The target is a DinB family protein from Chitinophaga.

Target sequence: MLNKILPALFDIAIDALKEEIKLYETEAAIWKVAPGIANSGGNLCLHLCGNIRHFVGAVLGDTGYQRDRPYEFAAKDLPRSVLLEAIEDTRKTIATVIPTLSDELLVADFKDNPMNQPMTYGTFVTHLYGHFRYHTGQINYHRRLIK

Starting antibody Fv, numbered sequentially along each chain: VH: DVQLQESGPSLVKPSQTLSLTCSVTGDTGGSKVISWIRKFPGNRLEYMGFVMGGNRTNYNPSLKSRISITRDTSKNQYYLDLNSVTTEDTATYYCANYNFDYWGQGTLVTVSA VL: DIVLTQSPATLSVTPGNSVSLSCRASQSVKSRLHWYQQKSHESPRLLIKYASVLESGIPSRFSGSGSGTDFTLSINSVETEDFGMYFCQQVYTADQTFGGGTKLEIK

Computed backbone of the complex, before any changes:
């Protein structure tokens, strides 16, 4: 069940992130910060892509993705097209891996989870979805307030 | 520098199982995901399926009753079994990596009595 | 199944001229479409991913455009090494499919 619901919800979430990146008036605005704003929309976008490609891709799917989390927050002034490609690679990761998680696996305990707490695979991937939507909301506000 | 190479028999009789191996060498970046694709004599390509972590698979629905894709990551080998073959399964068989940027050279398998 | 229809089936061109190859999907695949070149007795070679992103090492005379259902591969100033088969592939569904191909041949 969840292995069909989450790919559909993530596809909508990916479209939303992609639209937010497209809607920035300038490429420079994607990377701006201001007092009280620690992370640009560009860095949050890289973080979401790295987060999913690492946990869904590398950890759950053996895709071989090598995450560079410090780079996600240190990168600056990348072309918008680089972000859009990363978003599509993230969509591919979700569409490839999540549908293969059987209902039996999704209710199983994820013993080596990154939160070091009792948690199922289903709870973990649902948390990743919530995390994705949370930061997409931050990007929406960044885009609307930072010029 | 990833290299993929298909191996197995070039001739299989109808009703038998077609069994192929994809051997992977070079720096894969840790990827253990391999897809199988075949090309029919009329130049039509067909995606067959893949195998990933936990030996989880995704199969083309048209093949799902006959196909098995498995892996032995300690040997960097990936296996295709296609059961109950007919002459319609005559094709060149390829393996490809997760991103489809590396393909094996292909191996022609003829199904003939 | 998402059906990909490539046209024309065969395209004859004099080297130095530019061409466009069409791929049409039976339903939207958004931007999840790849393009491949395959020469005789060779494996497919990825040219364009996600409709418009040029793969590393592919000459800049290749470009891709389109989204939804209509996609185009363009080759600016065809070179003799470009002759062969071209395939599109949708990767939008797990049940991935390929187009029937366009043969690019010397006029």
């Amino acid at each position: 069940m969840l292995n069909k619901i989450l790919p559909a919800l993530f596809d909508i979430a990916i479209d939303a992130l992609k639209e937010e990146i497209k809607l920035y008036e300038t490429e420079a605005a994607i990377w701006k910060v201001a007092p009280g704003i620690a992370n640009s929309g560009g860095n949050l976008c890289l973080h979401l892509c790295g987060n999913i490609r690492h946990f869904v891709g590398a950890v759950l799917g053996d895709t071989g993705y090598q995450r560079d989390r410090p780079y996600e927050f240190a990168a600056k002034d990348l072309p918008r097209s680089v972000l859009l490609e990363a978003i599509e690679d993230t969509r591919k990761t979700i569409a490839t891996v999540i549908p293969t998680l059987s209902d039996e696996l999704l209710v199983a305990d994820f013993k080596d989870n990154p939160m070091n707490q009792p948690m199922t695979y289903g709870t973990f991937v649902t948390h990743l979805y919530g995390h994705f939507r949370y930061h997409t909301g931050q990007i929406n506000y960044h885009r609307r307030l930072i010029k | 520098d990833v290299q993929l190479q298909e191996s197995g028999p070039s001739l299989v009789k109808p009703s038998q199982t077609l069994s192929l191996t994809c051997s992977v060498t070079g720096d894969t970046g840790g990827s253990k995901v391999i897809s199988w694709i075949r090309k029919f004599p009329g130049n039509r390509l067909e995606y067959m399926g893949f195998v990933m972590g936990g030996n989880r698979t995704n199969y083309n629905p048209s093949l799902k009753s006959r196909i098995s894709i498995t892996r032995d990551t300690s040997k960097n080998q990936y296996y295709l079994d296609l059961n109950s073959v007919t002459t319609e399964d005559t094709a060149t068989y390829y393996c490809a990596n997760y991103n489809f940027d590396y393909w094996g050279q292909g191996t022609l398998v003829t199904v003939s009595a | 199944d998402i059906v990909l229809t490539q046209s024309p089936a065969t395209l004859s061109v004099t080297p130095g001229n530019s061409v466009s190859l069409s791929c049409r999907a039976s339903q939207s695949v958004k931007s999840r479409l790849h393009w491949y070149q395959q020469k005789s007795h060779e494996s497919p070679r990825l040219l364009i991913k996600y409709a418009s992103v040029l793969e590393s090492g592919i000459p800049s005379r290749f470009s891709g455009s389109g989204s939804g259902t209509d996609f185009t591969l363009s080759i600016n100033s065809v070179e003799t090494e470009d002759f062969g088969m071209y395939f599109c592939q949708q990767v939008y569904t797990a049940d991935q499919t390929f187009g029937g191909g366009t043969k690019l041949e010397i006029k």

Every structure and outcome here reflects how a prediction model sees the interface, and none is a lab measurement.

The first mutant, heavy G29F+F100T, is predicted to be very harmful compared with the starting design. The backbone of heavy G29 originally hydrogen bonds to target Q66, while heavy F100 only grazes target K92. After the change, the antibody has no reliable placement on the target. Losing a flexible glycine or an aromatic ring could reshape either loop, but the two effects cannot be separated.

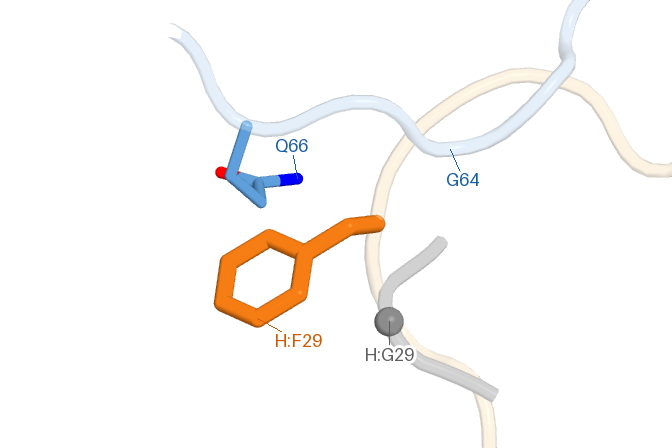
Heavy G29F, overlaid on the earlier pose, with the old side chain in gray, the new one in orange, and target G64 and Q66 in blue. Only one of the repeated predictions is pictured each time, with dashes for its possible hydrogen bonds; only those that persist from model to model count as bonds in the text.

Heavy S31T + light S31D is a predicted loss. Light D31 gains a salt bridge to target K18 but also sits near the like charge of target E88. Heavy T31 loses the serine's hydrogen bond to the backbone of target T63, and the bond from heavy G29 to target Q66 goes too. New contacts elsewhere, including heavy V33 against target T63, apparently do not compensate.

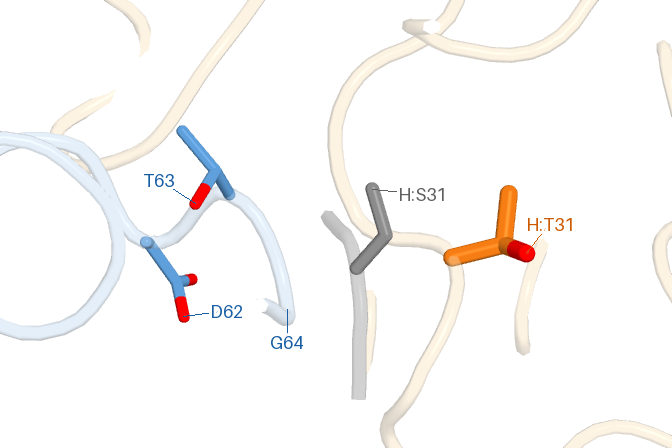
Heavy S31T beside target D62, T63 and G64.

Light V91L is predicted to stabilize the complex. Neither valine nor leucine makes a consistent target contact from this CDR-L3 position, so the contacts do not explain the gain. This mutant becomes the best design so far.

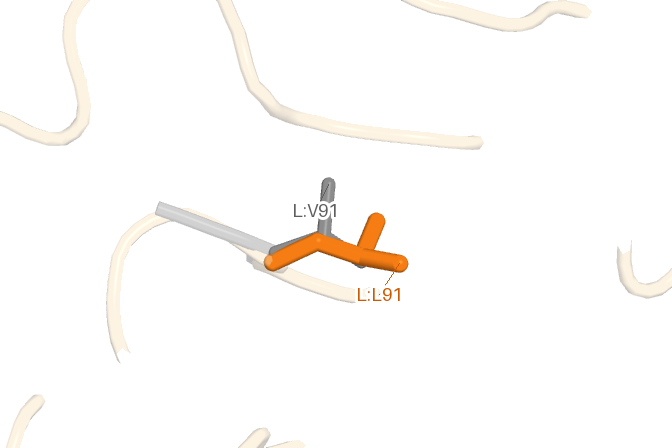
Light V91L, with no target residue near enough to draw.

Adding heavy M52Y+N99W is predicted to destabilize the complex severely. Heavy M52 in CDR-H2 lies against target T96, V97 and T100, and heavy N99 in CDR-H3 hydrogen bonds to target K92. The mutant yields no trustworthy pose. The larger, stiffer rings may not fit against this helical surface, though either substitution could be responsible.

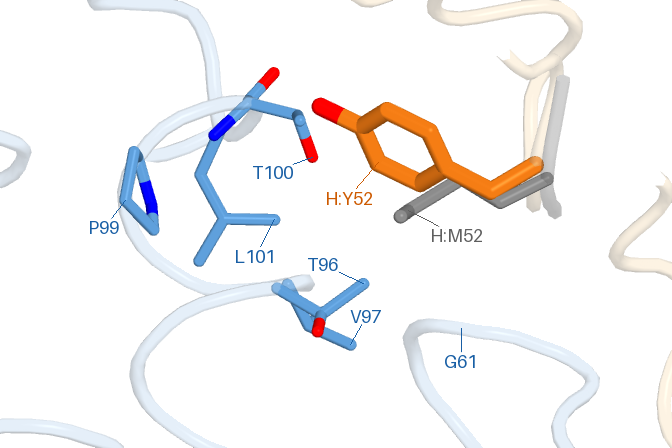
Heavy M52Y, overlaid on the earlier pose, near target residues including T96, V97 and T100.

For heavy G30A+R56F, the predicted effect is strongly negative. Heavy G30 only brushes target D62 and G64, whereas heavy R56 hydrogen bonds to target T100 and the L60 backbone and rests against T100 and L101. The mutant's position on the target is uncertain. Phenylalanine cannot supply arginine's hydrogen bonds, which is a plausible cause, although the alanine may contribute.

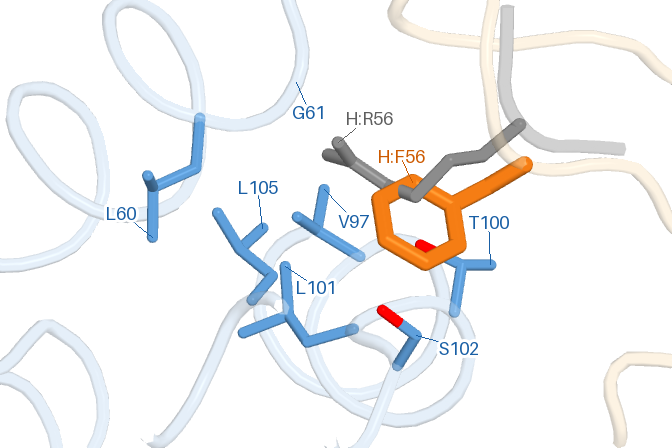
Heavy R56F, overlaid on the earlier pose, near target residues including L60, T100 and L101.

The heavy G30R+M52A mutant is predicted to bind more tightly. Heavy R30 only skims target G64, and heavy A52 gives up the methionine's packing, just reaching target G61. The gains appear nearby: heavy F50 now meets target T100, and heavy R56 reaches target L105 while losing its hydrogen bond to T100. A smaller residue at heavy 52 may let CDR-H2 settle differently, but neither substitution is tested alone. Both join light V91L in the best design so far.

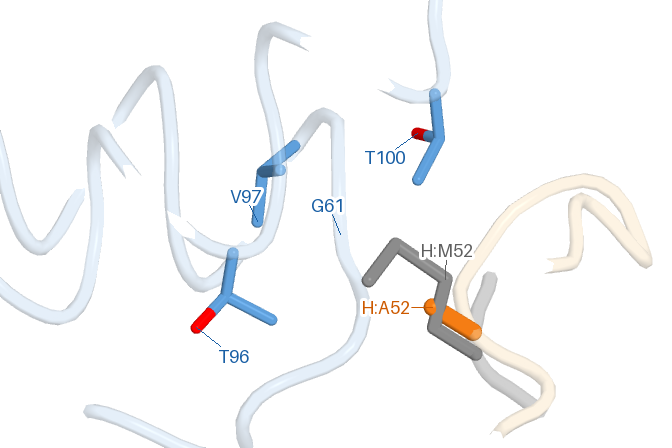
Heavy M52A with target G61, T96, V97 and T100.

Heavy V33F+N99T is predicted to be harmless, with no real gain. The packing of heavy 33 shifts from target T63 to T96, heavy T99 loses the asparagine's hydrogen bond to target K92, and heavy Y98 adds one to the backbone of target T93. These changes may cancel, or each may matter little. Neither substitution is kept.

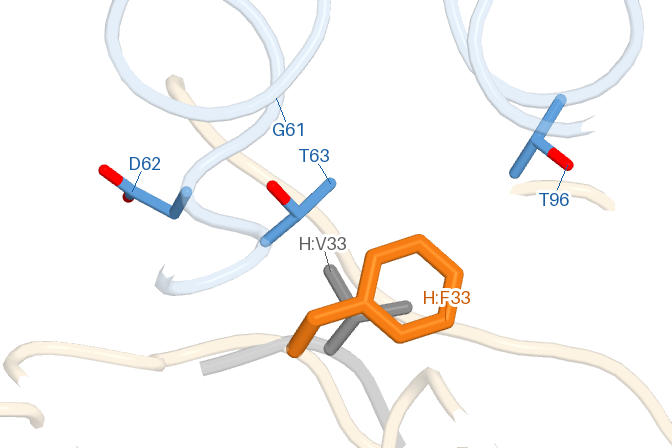
Heavy V33F with target G61, D62, T63 and T96.

Heavy F50W brings a large predicted loss. The phenylalanine in CDR-H2 sits against target T96 and T100, and with tryptophan no dependable pose emerges. Since this is the only substitution, aromatic character alone is evidently not enough. The space beside the threonines probably suits a single ring better than the broader indole.

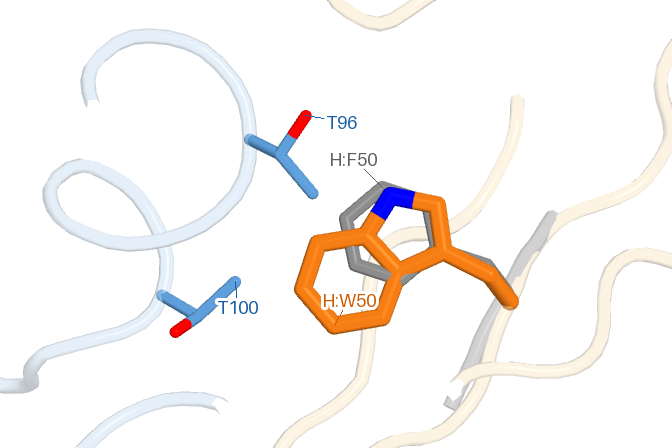
Heavy F50W, overlaid on the earlier pose, beside target T96 and T100.

With heavy S31N, the antibody is predicted to bind more weakly. The serine's hydrogen bond to the backbone of target T63 disappears, leaving asparagine in only glancing contact with target D62, T63 and G64. Heavy N99 also loses its bond to target K92. Threonine and asparagine can both donate hydrogen bonds, yet neither keeps the one to T63, which suggests that serine's size and reach matter here.

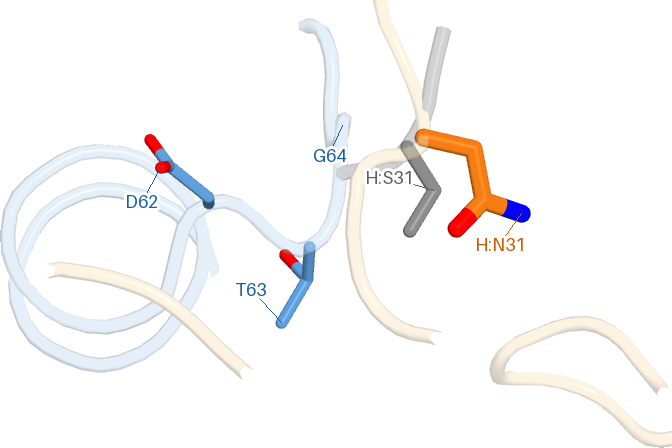
Heavy S31N beside target D62, T63 and G64.

The predicted effect of light E55V is neutral. This CDR-L2 position has no lasting contact with the target as either glutamate or valine. The bond from heavy N99 to target K92 is lost again, here without apparent cost, so it probably contributes little. The best design so far stays as it is.

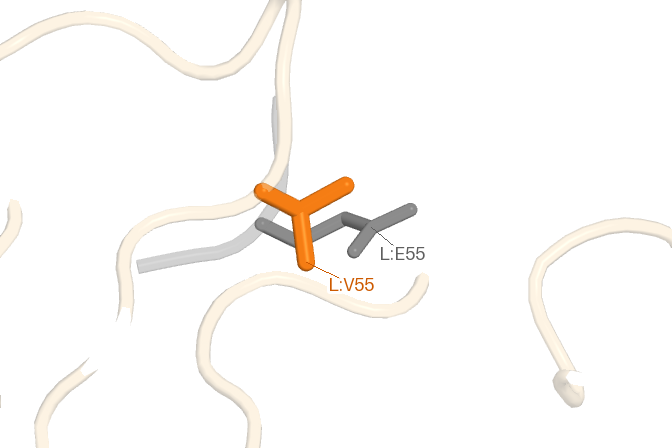
Light E55V, with no target residue within drawing range.

Heavy Y98F + light Y50G is predicted to be harmful. Heavy F98 still lies against target T63, K92 and T96 and keeps its backbone bond to K92, but without a hydroxyl it loses the bond to T93. Light G50 gives up the tyrosine's packing against target E88 and D89 and its hydrogen bond to D89, while light V53 parts from target E85. Some new contacts form, including light Y92 with target D11, but the loss of either tyrosine could outweigh them.

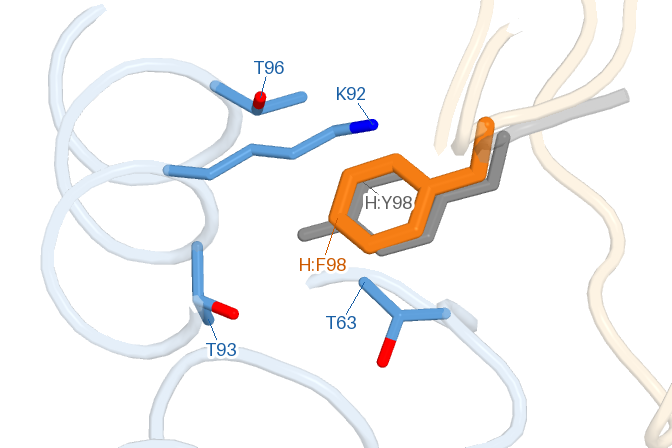
Heavy Y98F among target T63, K92, T93 and T96.

Heavy R56S + light Y50L is predicted to destabilize the complex greatly. Beforehand, heavy R56 bonds to the backbone of target L60 and stretches along T100, L101 and L105, while light Y50 bonds to target D89. The mutant cannot be placed with confidence. Serine lacks arginine's reach and leucine lacks tyrosine's hydroxyl, so either site, or both, may suffer.

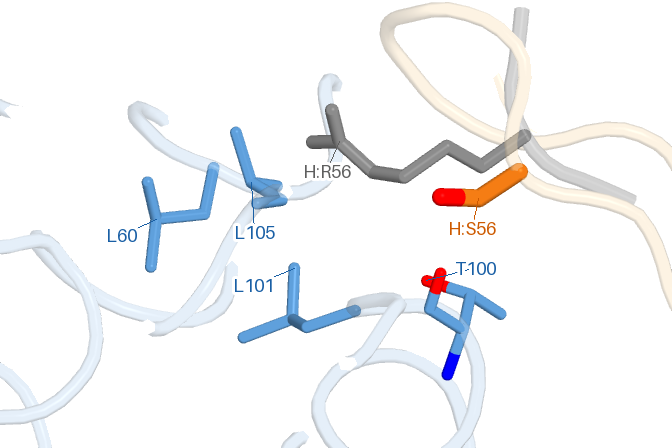
Heavy R56S, overlaid on the earlier pose, with target L60, T100, L101 and L105.

Heavy G53D+T57I, both in CDR-H2, gives a large predicted loss. Heavy G53 makes a backbone-to-backbone hydrogen bond with target G61, while heavy T57 hardly reaches target T100. No reliable pose remains to inspect. An aspartate might crowd that close backbone approach or repel target D62, though an effect of the isoleucine cannot be excluded.

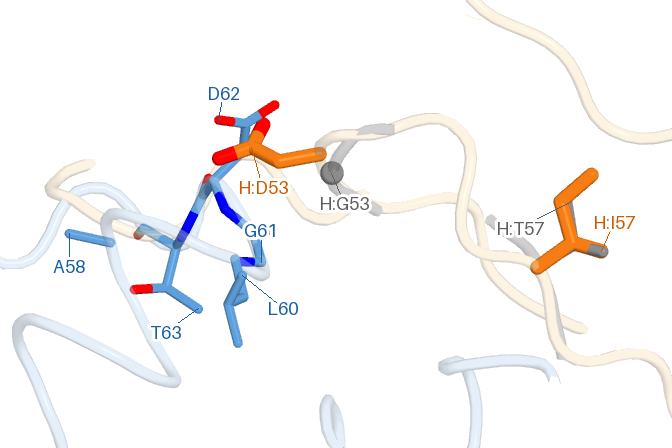
Heavy G53D+T57I, overlaid on the earlier pose, near target A58, L60, G61, D62 and T63.

The heavy K32M mutant is predicted to bind much more weakly. This CDR-H1 lysine rests against target D62, and their backbones share a hydrogen bond. Methionine keeps only a faint contact. It is similar in length but uncharged, so the lysine's positive charge may help hold the loop near the acidic D62, even though no salt bridge is seen between them. A backbone bond can depend on the side chain attached to it.

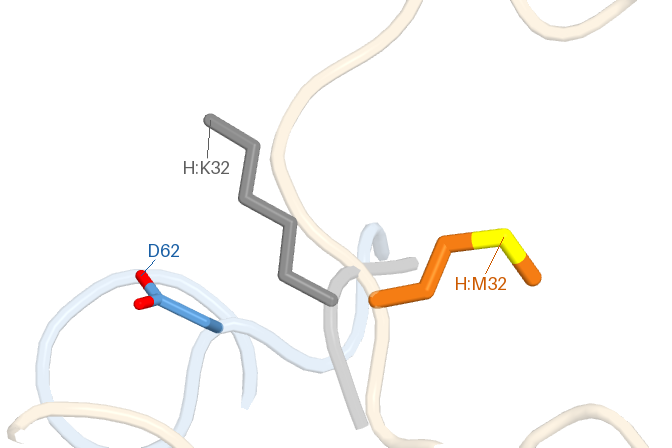
Heavy K32M beside target D62.

Light R32M+E55V is predicted to be helpful. Light R32 in CDR-L1 forms a salt bridge with target D11 but also presses against target R91, another positive charge. Methionine gives up the bridge and nestles against target E88, R91 and K92. Light L91 now meets target K92, and light Y92 packs against and hydrogen bonds to target D11, while heavy N99 loses its bond to K92. Light V55 still makes no steady contact and is neutral on its own, so R32M is the likely source of the gain, perhaps by replacing repulsion with packing. Both substitutions are kept.

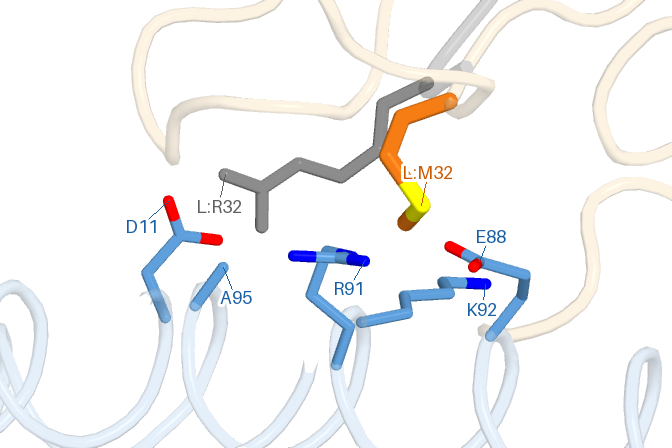
Light R32M with target D11, E88, R91, K92 and A95.

The best design overall combines heavy G30R+M52A with light R32M+E55V+V91L. It is a large predicted gain over the start, and its interface is modelled with confidence. In this complex, heavy R30 also lies against target Q66 and hydrogen bonds to it.

Final sequence: VH: DVQLQESGPSLVKPSQTLSLTCSVTGDTGRSKVISWIRKFPGNRLEYMGFVAGGNRTNYNPSLKSRISITRDTSKNQYYLDLNSVTTEDTATYYCANYNFDYWGQGTLVTVSA VL: DIVLTQSPATLSVTPGNSVSLSCRASQSVKSMLHWYQQKSHESPRLLIKYASVLVSGIPSRFSGSGSGTDFTLSINSVETEDFGMYFCQQLYTADQTFGGGTKLEIK

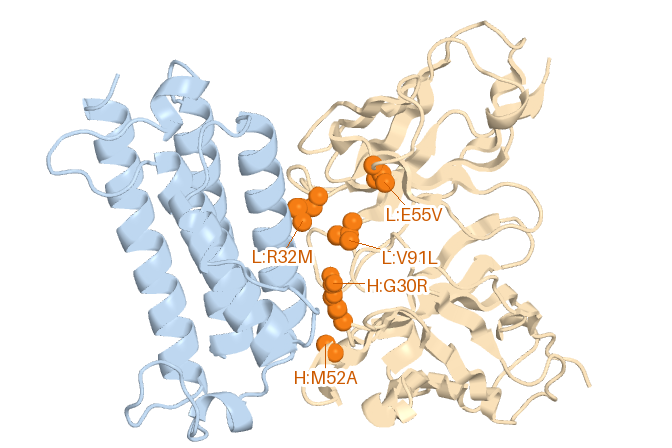
The whole final complex, with the target in pale blue, the binder in pale orange, and the side chains that differ from the start as orange spheres.

Along the target's L60 to Q66 stretch, the predictions favor a close fit built largely on backbone hydrogen bonds. That means serine at heavy 31, lysine at heavy 32 and probably glycine at heavy 53, with framework heavy R71 pairing with target D62. Around target T96 and T100, they favor phenylalanine at heavy 50 and a long hydrogen bond donor, arginine, at heavy 56. Alanine at heavy 52 is favored together with arginine at heavy 30.

Along target E85 to T93, the favored design keeps tyrosines at heavy 98 and light 50, which supply both packing and hydrogen bonds, although the evidence for them, as for heavy R56, comes from paired substitutions. Light K49 pairs with target E85, and light K30 with target D11 and D15. At light 32, the predictions prefer an uncharged, flexible side chain beside target R91 and K92, and at light 91 they prefer leucine to valine.

The clearest things to avoid are tryptophan at heavy 50, methionine at heavy 32 and a larger side chain in place of heavy S31. Paired substitutions also argue for caution with bulky rings at heavy 29, 52, 56 and 99. A salt bridge alone is no assurance of a predicted gain on this surface, where a residue that reaches an opposite charge can easily land beside a like one.